# Substitutions in an antibody Fv directed at a GIY-YIG nuclease family protein

The target is a GIY-YIG nuclease family protein, or possibly one domain of it, from the Bacteroidota/Chlorobiota group. Its site combines strands bearing aromatic and acidic side chains with neighbouring helices and loops.

Target sequence: MNFVYVLKSQQDGKRYIGLTNNLEKRLRQHNSGKVKSTKNRRPFSLVYYEEFEDRSEAAQREKFFKTGKGREFLNNKLMVL

Starting Fv: VH: QVQLQESGPGLVAPSQSLSITCTVSGFSLTSYWVNWVRQPPGKGLEWLGMINSYGSANYNSALKSRLSISKDNSKSQVFLKMNSLHTDDTARYYCARNRRAAADYWGQGTTLTVSS VL: DIVLTQSPASLSASVGETVTITCRASGNITALFAWYQQKQGKSPQLLVYYTDDLADGVPSRFSGSGSGTQYSLKINSLQPEDFGSYYCQHSDIWTATFGGGTKLEIK

Predicted structure:
Amino acid sequence: MNFVYVLKSQQDGKRYIGLTNNLEKRLRQHNSGKVKSTKNRRPFSLVYYEEFEDRSEAAQREKFFKTGKGREFLNNKLMVL
Amino acid sequence: QVQLQESGPGLVAPSQSLSITCTVSGFSLTSYWVNWVRQPPGKGLEWLGMINSYGSANYNSALKSRLSISKDNSKSQVFLKMNSLHTDDTARYYCARNRRAAADYWGQGTTLTVSS
Amino acid sequence: DIVLTQSPASLSASVGETVTITCRASGNITALFAWYQQKQGKSPQLLVYYTDDLADGVPSRFSGSGSGTQYSLKINSLQPEDFGSYYCQHSDIWTATFGGGTKLEIK
């Protein structure tokens, strides 16, 4: 299973979008400081994810979440839902 | 065809242990997580625990000391063990596939009666 | 621990009416929120996941909404097959919690 996940930084209140096949392990990596791009923004909370059997579909969805329209989708899903 | 089927002892004495087997088909336990949920007669649903695709389990905090969830991927089976049974543990026990943070396919459930 | 308080506990309504069932969380939760229907003597069935996404085969008269601590299931134009029990559920990925249920009965 492929997971497209959304984290929220407790330090800056902003999101991080990622893709993994092991969601529990990847969240531990982020919060333990093993991920260079996020180590200075710890700690993180998982706030949303989507599942895909197809890696290619997961990659397309991750790319979508990083667009302006993807940010709008996440704003609606997470803030006003 | 996603299917889950529970199999258990039916009747157990108080203070004994429960073992229930969930046999799954139409999906792989290496890809999907499985929930355990129970329902006492005439009452609501109570989440018991969940096992992920890598074999890590998490439990209802109120029941954690009595619960154990494990699986055998090659047999397509998930196992629920509960120790120190009370009459309050009388319920229908379900396994259900987890997808998108929800239980999307459920077994028919198996009834456990805890009685002297 | 998050507790889900579901209301009402029971509800009587007629075919064709619109009903709303609510679920309140004891603290702020995420969009990882679901609704289930359970007909008498049967297993639960998923209606809504991710707060507002309909499961496959669920009629569009069902809709979910909510944010923060307040979540709702709305059933427009009630049909005879909609009577039964309804449960909300939240998951934090590691664990899950169900609401106490709502029994929807024909008036």
């Amino acid at each position: 299973m492929n997971f497209v996940y959304v984290l929220k930084s407790q330090q800056d209140g902003k999101r991080y979008i990622g893709l993994t096949n092991n969601l529990e392990k990847r969240l531990r990596q982020h919060n333990s400081g093993k991920v260079k791009s996020t180590k200075n923004r710890r700690p993180f909370s998982l706030v949303y994810y989507e599942e895909f059997e197809d890696r290619s579909e997961a990659a397309q969805r991750e790319k979508f979440f990083k667009t302006g329209k993807g940010r709008e989708f996440l704003n609606n899903k997470l803030m006003v839902l | 065809q996603v299917q889950l089927q529970e199999s258990g002892p039916g009747l157990v004495a108080p203070s004994q242990s429960l073992s229930i087997t969930c046999t799954v088909s139409g999906f792989s336990l290496t890809s999907y997580w499985v929930n355990w949920v129970r329902q006492p007669p005439g009452k609501g649903l109570e989440w018991l625990g969940m096992i992920n695709s890598y074999g890590s389990a998490n439990y209802n905090s109120a029941l954690k000391s009595r619960l154990s969830i494990s699986k055998d991927n090659s047999k397509s089976q998930v196992f629920l063990k509960m120790n120190s049974l009370h009459t309050d543990d009388t319920a229908r026990y379900y396994c259900a596939r987890n997808r998108r943070a929800a239980a999307d396919y459920w077994g028919q459930g198996t009834t456990l009666t805890v009685s002297s | 621990d998050i507790v889900l308080t579901q209301s009402p506990a029971s509800l009587s309504a007629s075919v064709g009416e619109t009903v709303t069932i609510t679920c309140r969380a004891s603290g702020n939760i995420t969009a990882l929120f679901a609704w289930y229907q359970q007909k008498q003597g049967k297993s639960p069935q998923l209606l809504v996941y991710y707060t507002d996404d309909l499961a496959d085969g669920v009629p569009s008269r069902f809709s979910g909404s909510g944010s923060g601590t307040q979540y709702s299931l709305k059933i427009n134009s009630l049909q005879p097959e909609d009577f039964g029990s309804y449960y909300c559920q939240h998951s934090d990925i590691w664990t899950a919690t169900f609401g106490g249920g709502t029994k929807l009965e024909i008036k």

The prefixes H: and L: mark the binder's heavy and light chains, and unprefixed residues belong to the target. Numbering is sequential along each chain. All structures and outcomes are computed rather than measured, so every statement about binding is a prediction.

## 1. Position H:31

The first candidate substitutes S to F at position H:31 in CDR-H1, where serine only grazes M1. This is predicted to weaken affinity. The phenylalanine lies against M1 and E53, and covering a carboxylate with a nonpolar ring may cost more than the added contact returns.

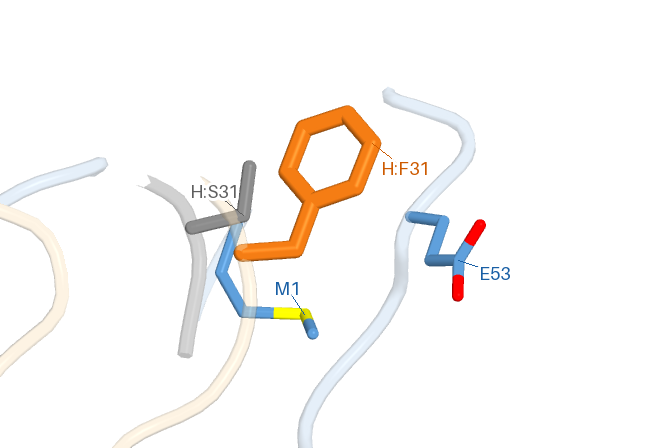
S to F at H:31, with the old side chain gray, the new one orange, and target residues M1 and E53 blue. Dashes in these pictures mark polar contacts in a single prediction; the discussion ignores those that don't recur across predictions.

## 2. Positions H:32, H:54 and H:100

The substitutions are Y to R at position H:32, Y to F at H:54 and R to L at H:100. Originally, H:Y32 contacts M1 and hydrogen-bonds to E53, H:Y54 rests on N22, and the H:R100 backbone bonds to E51. With these changes, predicted binding comes out far weaker than for the running best. No reliable pose emerges to explain why.

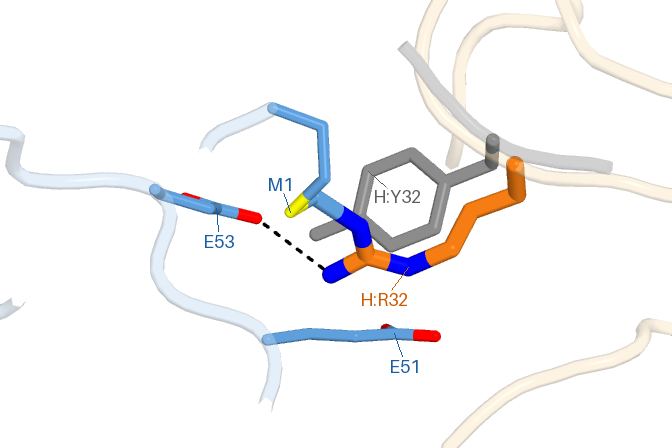
Y to R at H:32, with M1, E51 and E53.

## 3. Positions H:32, H:56 and H:99

Y to I at position H:32 accompanies S to V at H:56 and R to G at H:99. The tyrosine engages M1 and E53, while H:S56 brushes E24 and H:R99 brushes E51. This form is expected to grip the target far less tightly. Its placement is uncertain, and no substitution can be singled out.

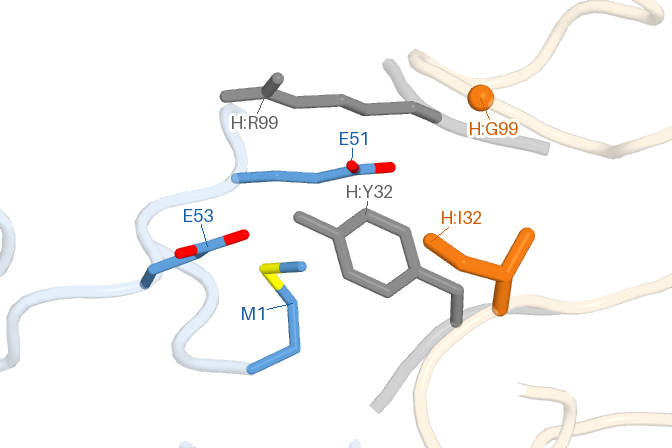
Y to I at H:32 and R to G at H:99, with M1, E51 and E53.

## 4. Position L:31

A to L at position L:31 replaces a CDR-L1 alanine that touches K77. The substitution lowers predicted affinity. Leucine reaches Y48, K77, L78, V80 and L81, so lost contact is no explanation; the larger side chain may crowd this space.

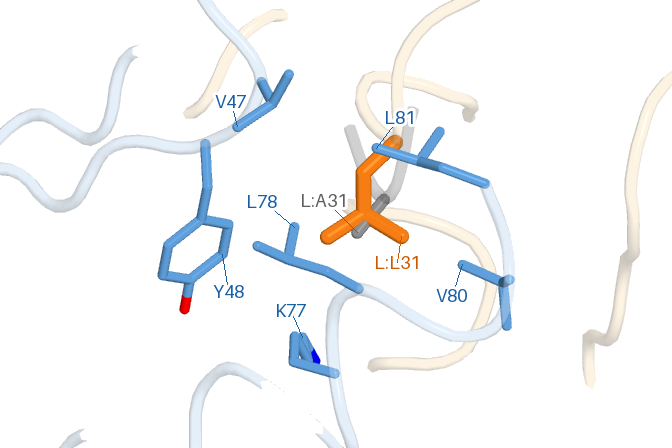
A to L at L:31, with Y48, K77, L78, V80 and L81.

## 5. Positions H:54, H:58 and H:99

This candidate combines Y to D at position H:54, N to S at H:58 and R to S at H:99. The old residues respectively lean on N22, graze E24 and graze E51. Modelled binding comes out weaker than for the running best. H:D54 hydrogen-bonds to N22 and H:S99 to E51, but H:S58 has no stable partner and H:W33 leaves F3. The new bonds may not repay the lost aromatic packing.

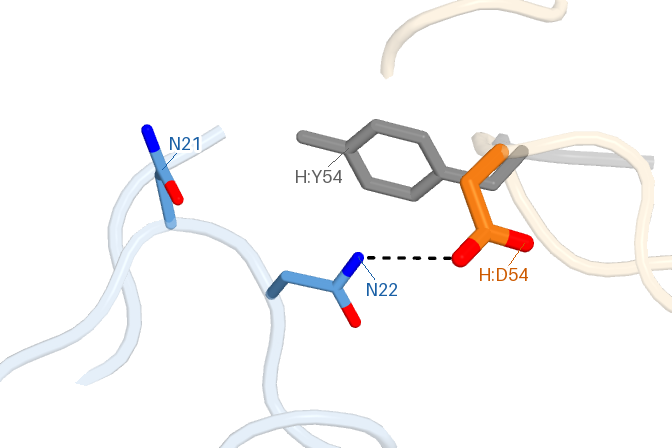
Y to D at H:54, with N21 and N22.

## 6. Positions H:100, H:103 and L:93

R to S at position H:100 joins A to S at H:103 and I to L at L:93. The H:R100 backbone bonds to E51, H:A103 makes no lasting contact, and L:I93 sits against L23 and L46. This form is predicted to hold the target less tightly. Those contacts persist and H:S100 adds a hydrogen bond to E51, leaving the decline unexplained.

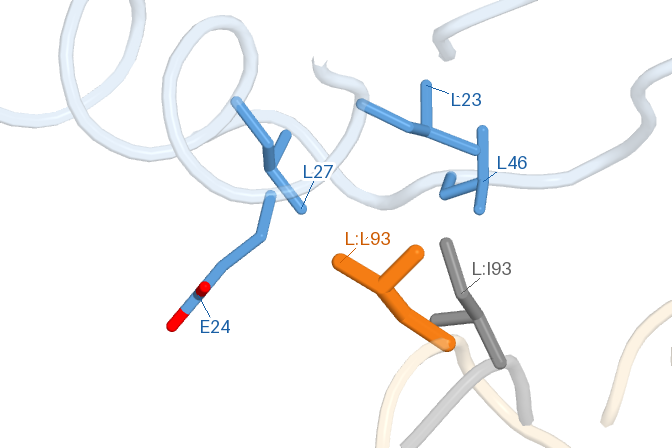
I to L at L:93, with L23, E24, L27 and L46.

## 7. Position H:58

N to S at position H:58 now appears alone, replacing the CDR-H2 asparagine that skims E24. It leaves predicted affinity about as is. Serine finds no steady partner, and L:L32 slips off Y48. The asparagine apparently contributes little, which suggests that candidate 5 suffers from its other substitutions. The starting design remains the running best.

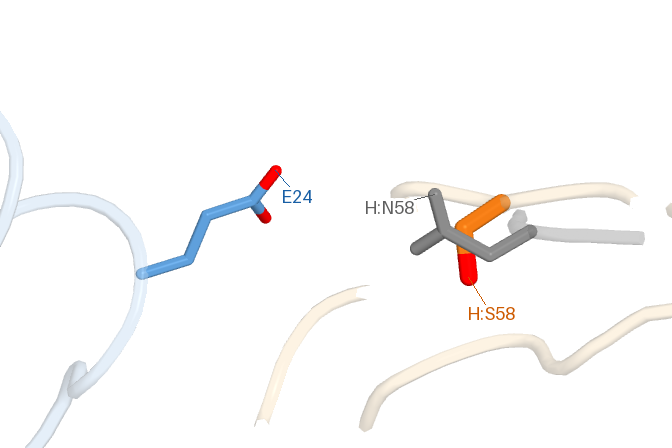
N to S at H:58, with E24.

## 8. Position L:32

L to F at position L:32 enlarges a CDR-L1 residue lying against Y48 and Y49. With it, computed binding is weaker than for the running best. Phenylalanine adds V47 and L:W94 gains L23, but L:T30 loses V47, L:A31 loses K77, and H:A101 stops packing against Y49. The ring seems to displace its neighbours.

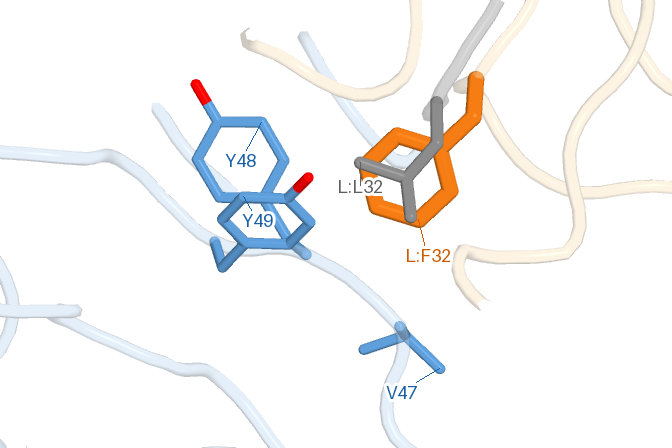
L to F at L:32, with V47, Y48 and Y49.

## 9. Position H:101

A to R at position H:101 alters a CDR-H3 residue that touches Y49 and bonds to it through the backbone. The arginine form is expected to grip less tightly. The Y49 interactions survive, L:A31 trades K77 for a backbone bond with V47, and L:W94 reaches R28. Arginine gains no salt bridge, so its bulk and charge probably go uncompensated.

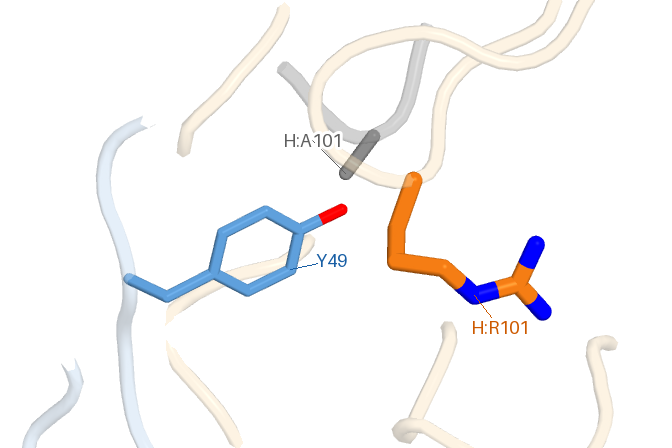
A to R at H:101, with Y49.

## 10. Position H:58

N to Y at position H:58 replaces the asparagine that only just reaches E24. The substitution improves predicted affinity and is carried forward in a new running best. Tyrosine both packs against E24 and hydrogen-bonds to it, while L:Y50 gains packing with K77. Its length plausibly spans a gap that asparagine and serine cannot.

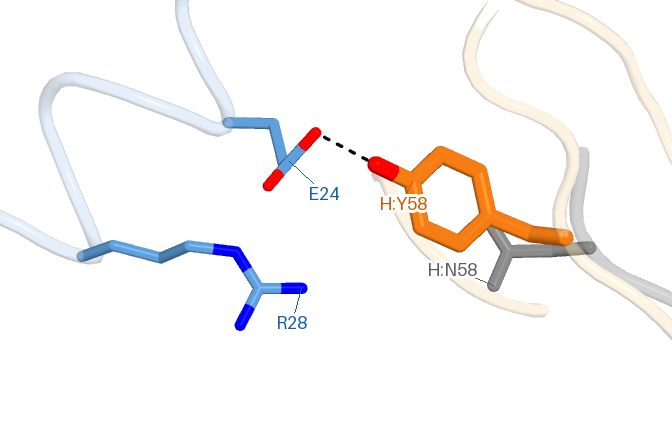
N to Y at H:58, with E24 and R28.

## 11. Positions H:54, L:32 and L:52

The substitutions are Y to F at position H:54, L to F at L:32 and D to S at L:52. In the running best, H:Y54 touches N22 and bonds to the N21 backbone, L:L32 meets Y48 and Y49, and L:D52 forms a salt bridge with K77. Predicted binding comes out weaker. H:F54 contacts N21 and N22 without the hydrogen bond, and L:F32 again takes V47 from L:T30. L:S52 scarcely reaches K77, which also loses its L:A31 contact and L:Y50 backbone bond. Each substitution may contribute.

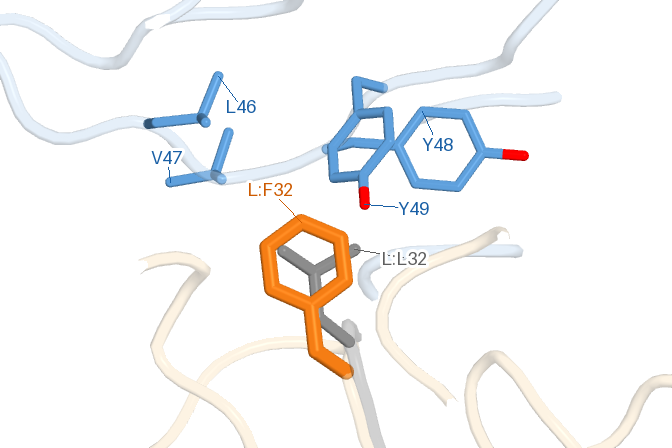
L to F at L:32, with L46, V47, Y48 and Y49.

## 12. Positions L:30, L:32 and L:50

T to V at position L:30 comes with L to Y at L:32 and Y to E at L:50. The original residues together cover V47, Y48 and Y49, and L:Y50 also engages K77. This form is predicted to grip far less tightly than the running best. It cannot be placed with confidence, though exchanging a ring for a carboxylate near E50 is plausibly unfavourable.

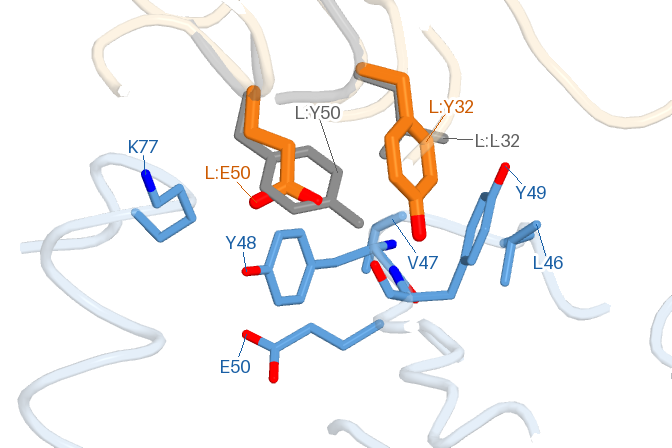
Y to E at L:50 and L to Y at L:32, laid onto the earlier design's pose, with Y48, Y49, E50 and K77.

## 13. Positions H:32, H:54 and H:56

This candidate carries Y to F at position H:32, Y to S at H:54 and S to A at H:56. Beforehand, H:Y32 engages M1 and E53, H:Y54 engages N21 and N22, and H:S56 grazes E24. The set weakens modelled affinity. H:F32 keeps only M1, H:S54 disengages, and H:A56 still grazes E24. Elsewhere, L:I93 shifts from L23 and E24 to Y49, and L:Y50 loses packing with K77. Removing the H:54 tyrosine is one possible cause.

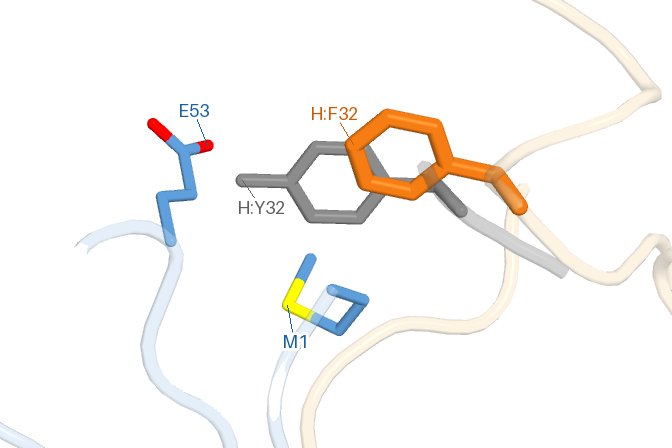
Y to F at H:32, with M1 and E53.

## 14. Positions H:33, H:99 and L:31

W to H at position H:33 joins R to S at H:99 and A to N at L:31. The old residues respectively cover F3, brush E51 and touch K77. Computed binding comes out far weaker than for the running best. H:H33 hydrogen-bonds to E24 and H:S99 to E51, but the F3 packing is gone and L:N31 makes only glancing contacts. Bonds from H:Y32 to E53 and L:Y50 to K77 also disappear. As in candidate 5, new polar contacts seem a poor exchange for aromatic packing.

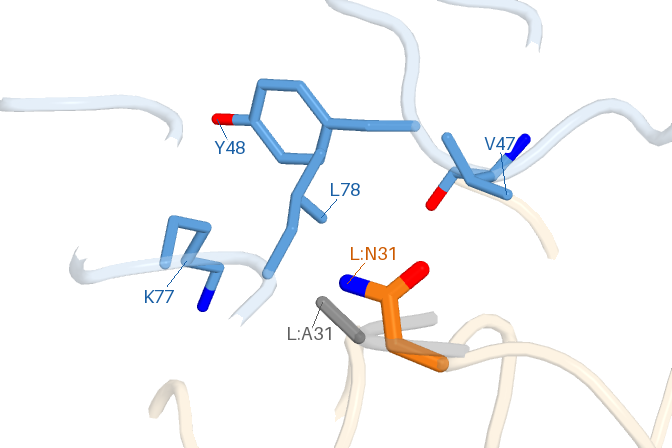
A to N at L:31, with V47, Y48, K77 and L78.

## 15. Positions H:32, H:100 and H:101

The substitutions are Y to H at position H:32, R to H at H:100 and A to G at H:101. H:Y32 touches M1 and bonds to E53, the H:R100 and H:A101 backbones bond to E51 and Y49 respectively, and the alanine also rests on Y49. This form is predicted to grip more tightly and becomes the running best.

H:H32 keeps only M1, and H:H100 and H:G101 keep the backbone bonds. The unchanged H:R99 now lies against M1 and forms salt bridges with E51 and E53, although some light-chain contacts with Y49 and K77 lapse. Smaller neighbours may let this arginine reach the acidic patch, but no substitution earns the credit alone.

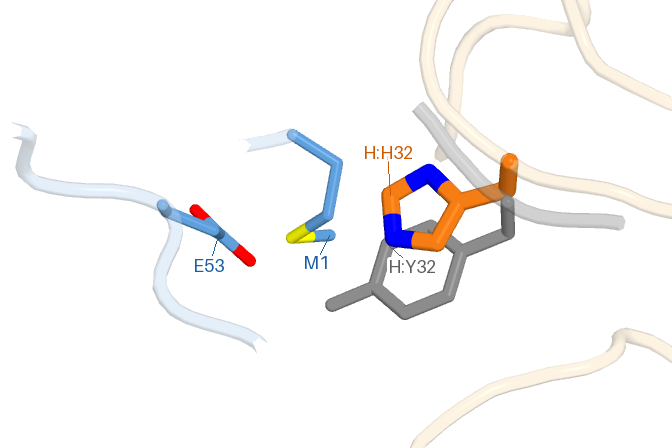
Y to H at H:32, with M1 and E53.

## 16. Positions H:32, H:58 and H:101

H to Y at position H:32, Y to N at H:58 and G to A at H:101 restore starting residues where the running best contacts M1, E24 and Y49. The reversal greatly weakens predicted affinity. H:Y32 regains E53 and H:A101 its Y49 packing, but H:N58 hardly meets E24 and H:R99 loses its salt bridges. Histidine at H:100 thus appears insufficient by itself to position the arginine.

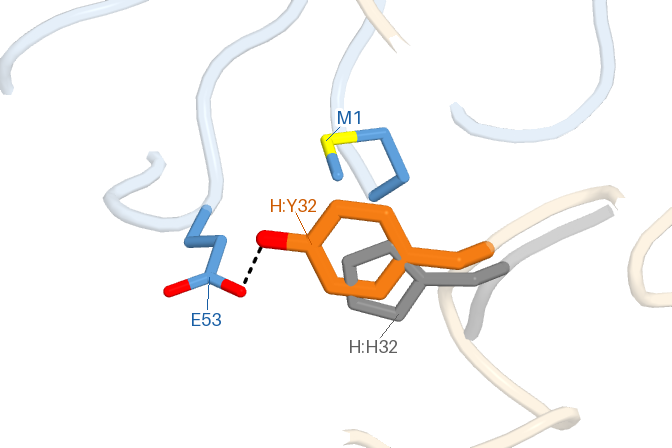
H to Y at H:32, with M1 and E53.

## 17. Positions H:99, L:29 and L:30

R to S at position H:99 accompanies I to D at L:29 and T to N at L:30. H:R99 pairs with E51 and E53, L:I29 grazes L81, and L:T30 rests on V47. Predicted binding comes out far weaker than for the running best. No dependable pose results; serine cannot form the salt bridges, but the light-chain changes may also matter.

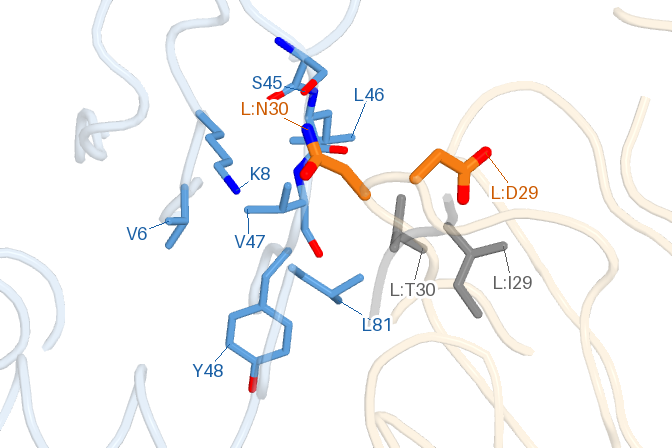
T to N at L:30 and I to D at L:29, laid onto the earlier design's pose, with L46, V47, Y48 and L81.

## The resulting design and the target's preferences

Candidate 15 is the overall best, with a confidently modelled interface and stronger predicted binding than the start. It carries H:H32, H:Y58, H:H100 and H:G101.

Final Fv: VH: QVQLQESGPGLVAPSQSLSITCTVSGFSLTSHWVNWVRQPPGKGLEWLGMINSYGSAYYNSALKSRLSISKDNSKSQVFLKMNSLHTDDTARYYCARNRHGAADYWGQGTTLTVSS VL: DIVLTQSPASLSASVGETVTITCRASGNITALFAWYQQKQGKSPQLLVYYTDDLADGVPSRFSGSGSGTQYSLKINSLQPEDFGSYYCQHSDIWTATFGGGTKLEIK

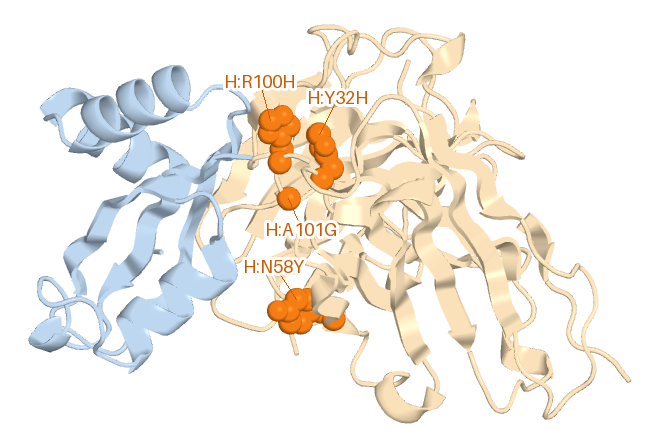
The final complex, with the target pale blue, the binder pale orange, and side chains that differ from the start as orange spheres.

On the heavy chain, the predictions favor arginine at H:99 paired with E51 and E53, and tyrosine at H:58 to reach E24. Histidines at H:32 and H:100 with glycine at H:101 are favored as a set. Tryptophan at H:33 covers F3, and tyrosine at H:54 offers both ring and hydroxyl to the N21–N22 loop.

On the light chain, they favor compact residues at L:30 and L:31, leucine at L:32 and tyrosine at L:50 along the V47–E51 strand. Aspartates at L:52 and L:53 complement K77, while hydrophobic L:I93 and L:W94 meet L23 and L27.

The predictions disfavor added bulk at H:31, H:101, L:31 and L:32, even where it adds contacts. Less certainly, because the evidence comes from combined substitutions, they also disfavor removing H:R99 or replacing the aromatic residues at H:33, H:54 and L:50.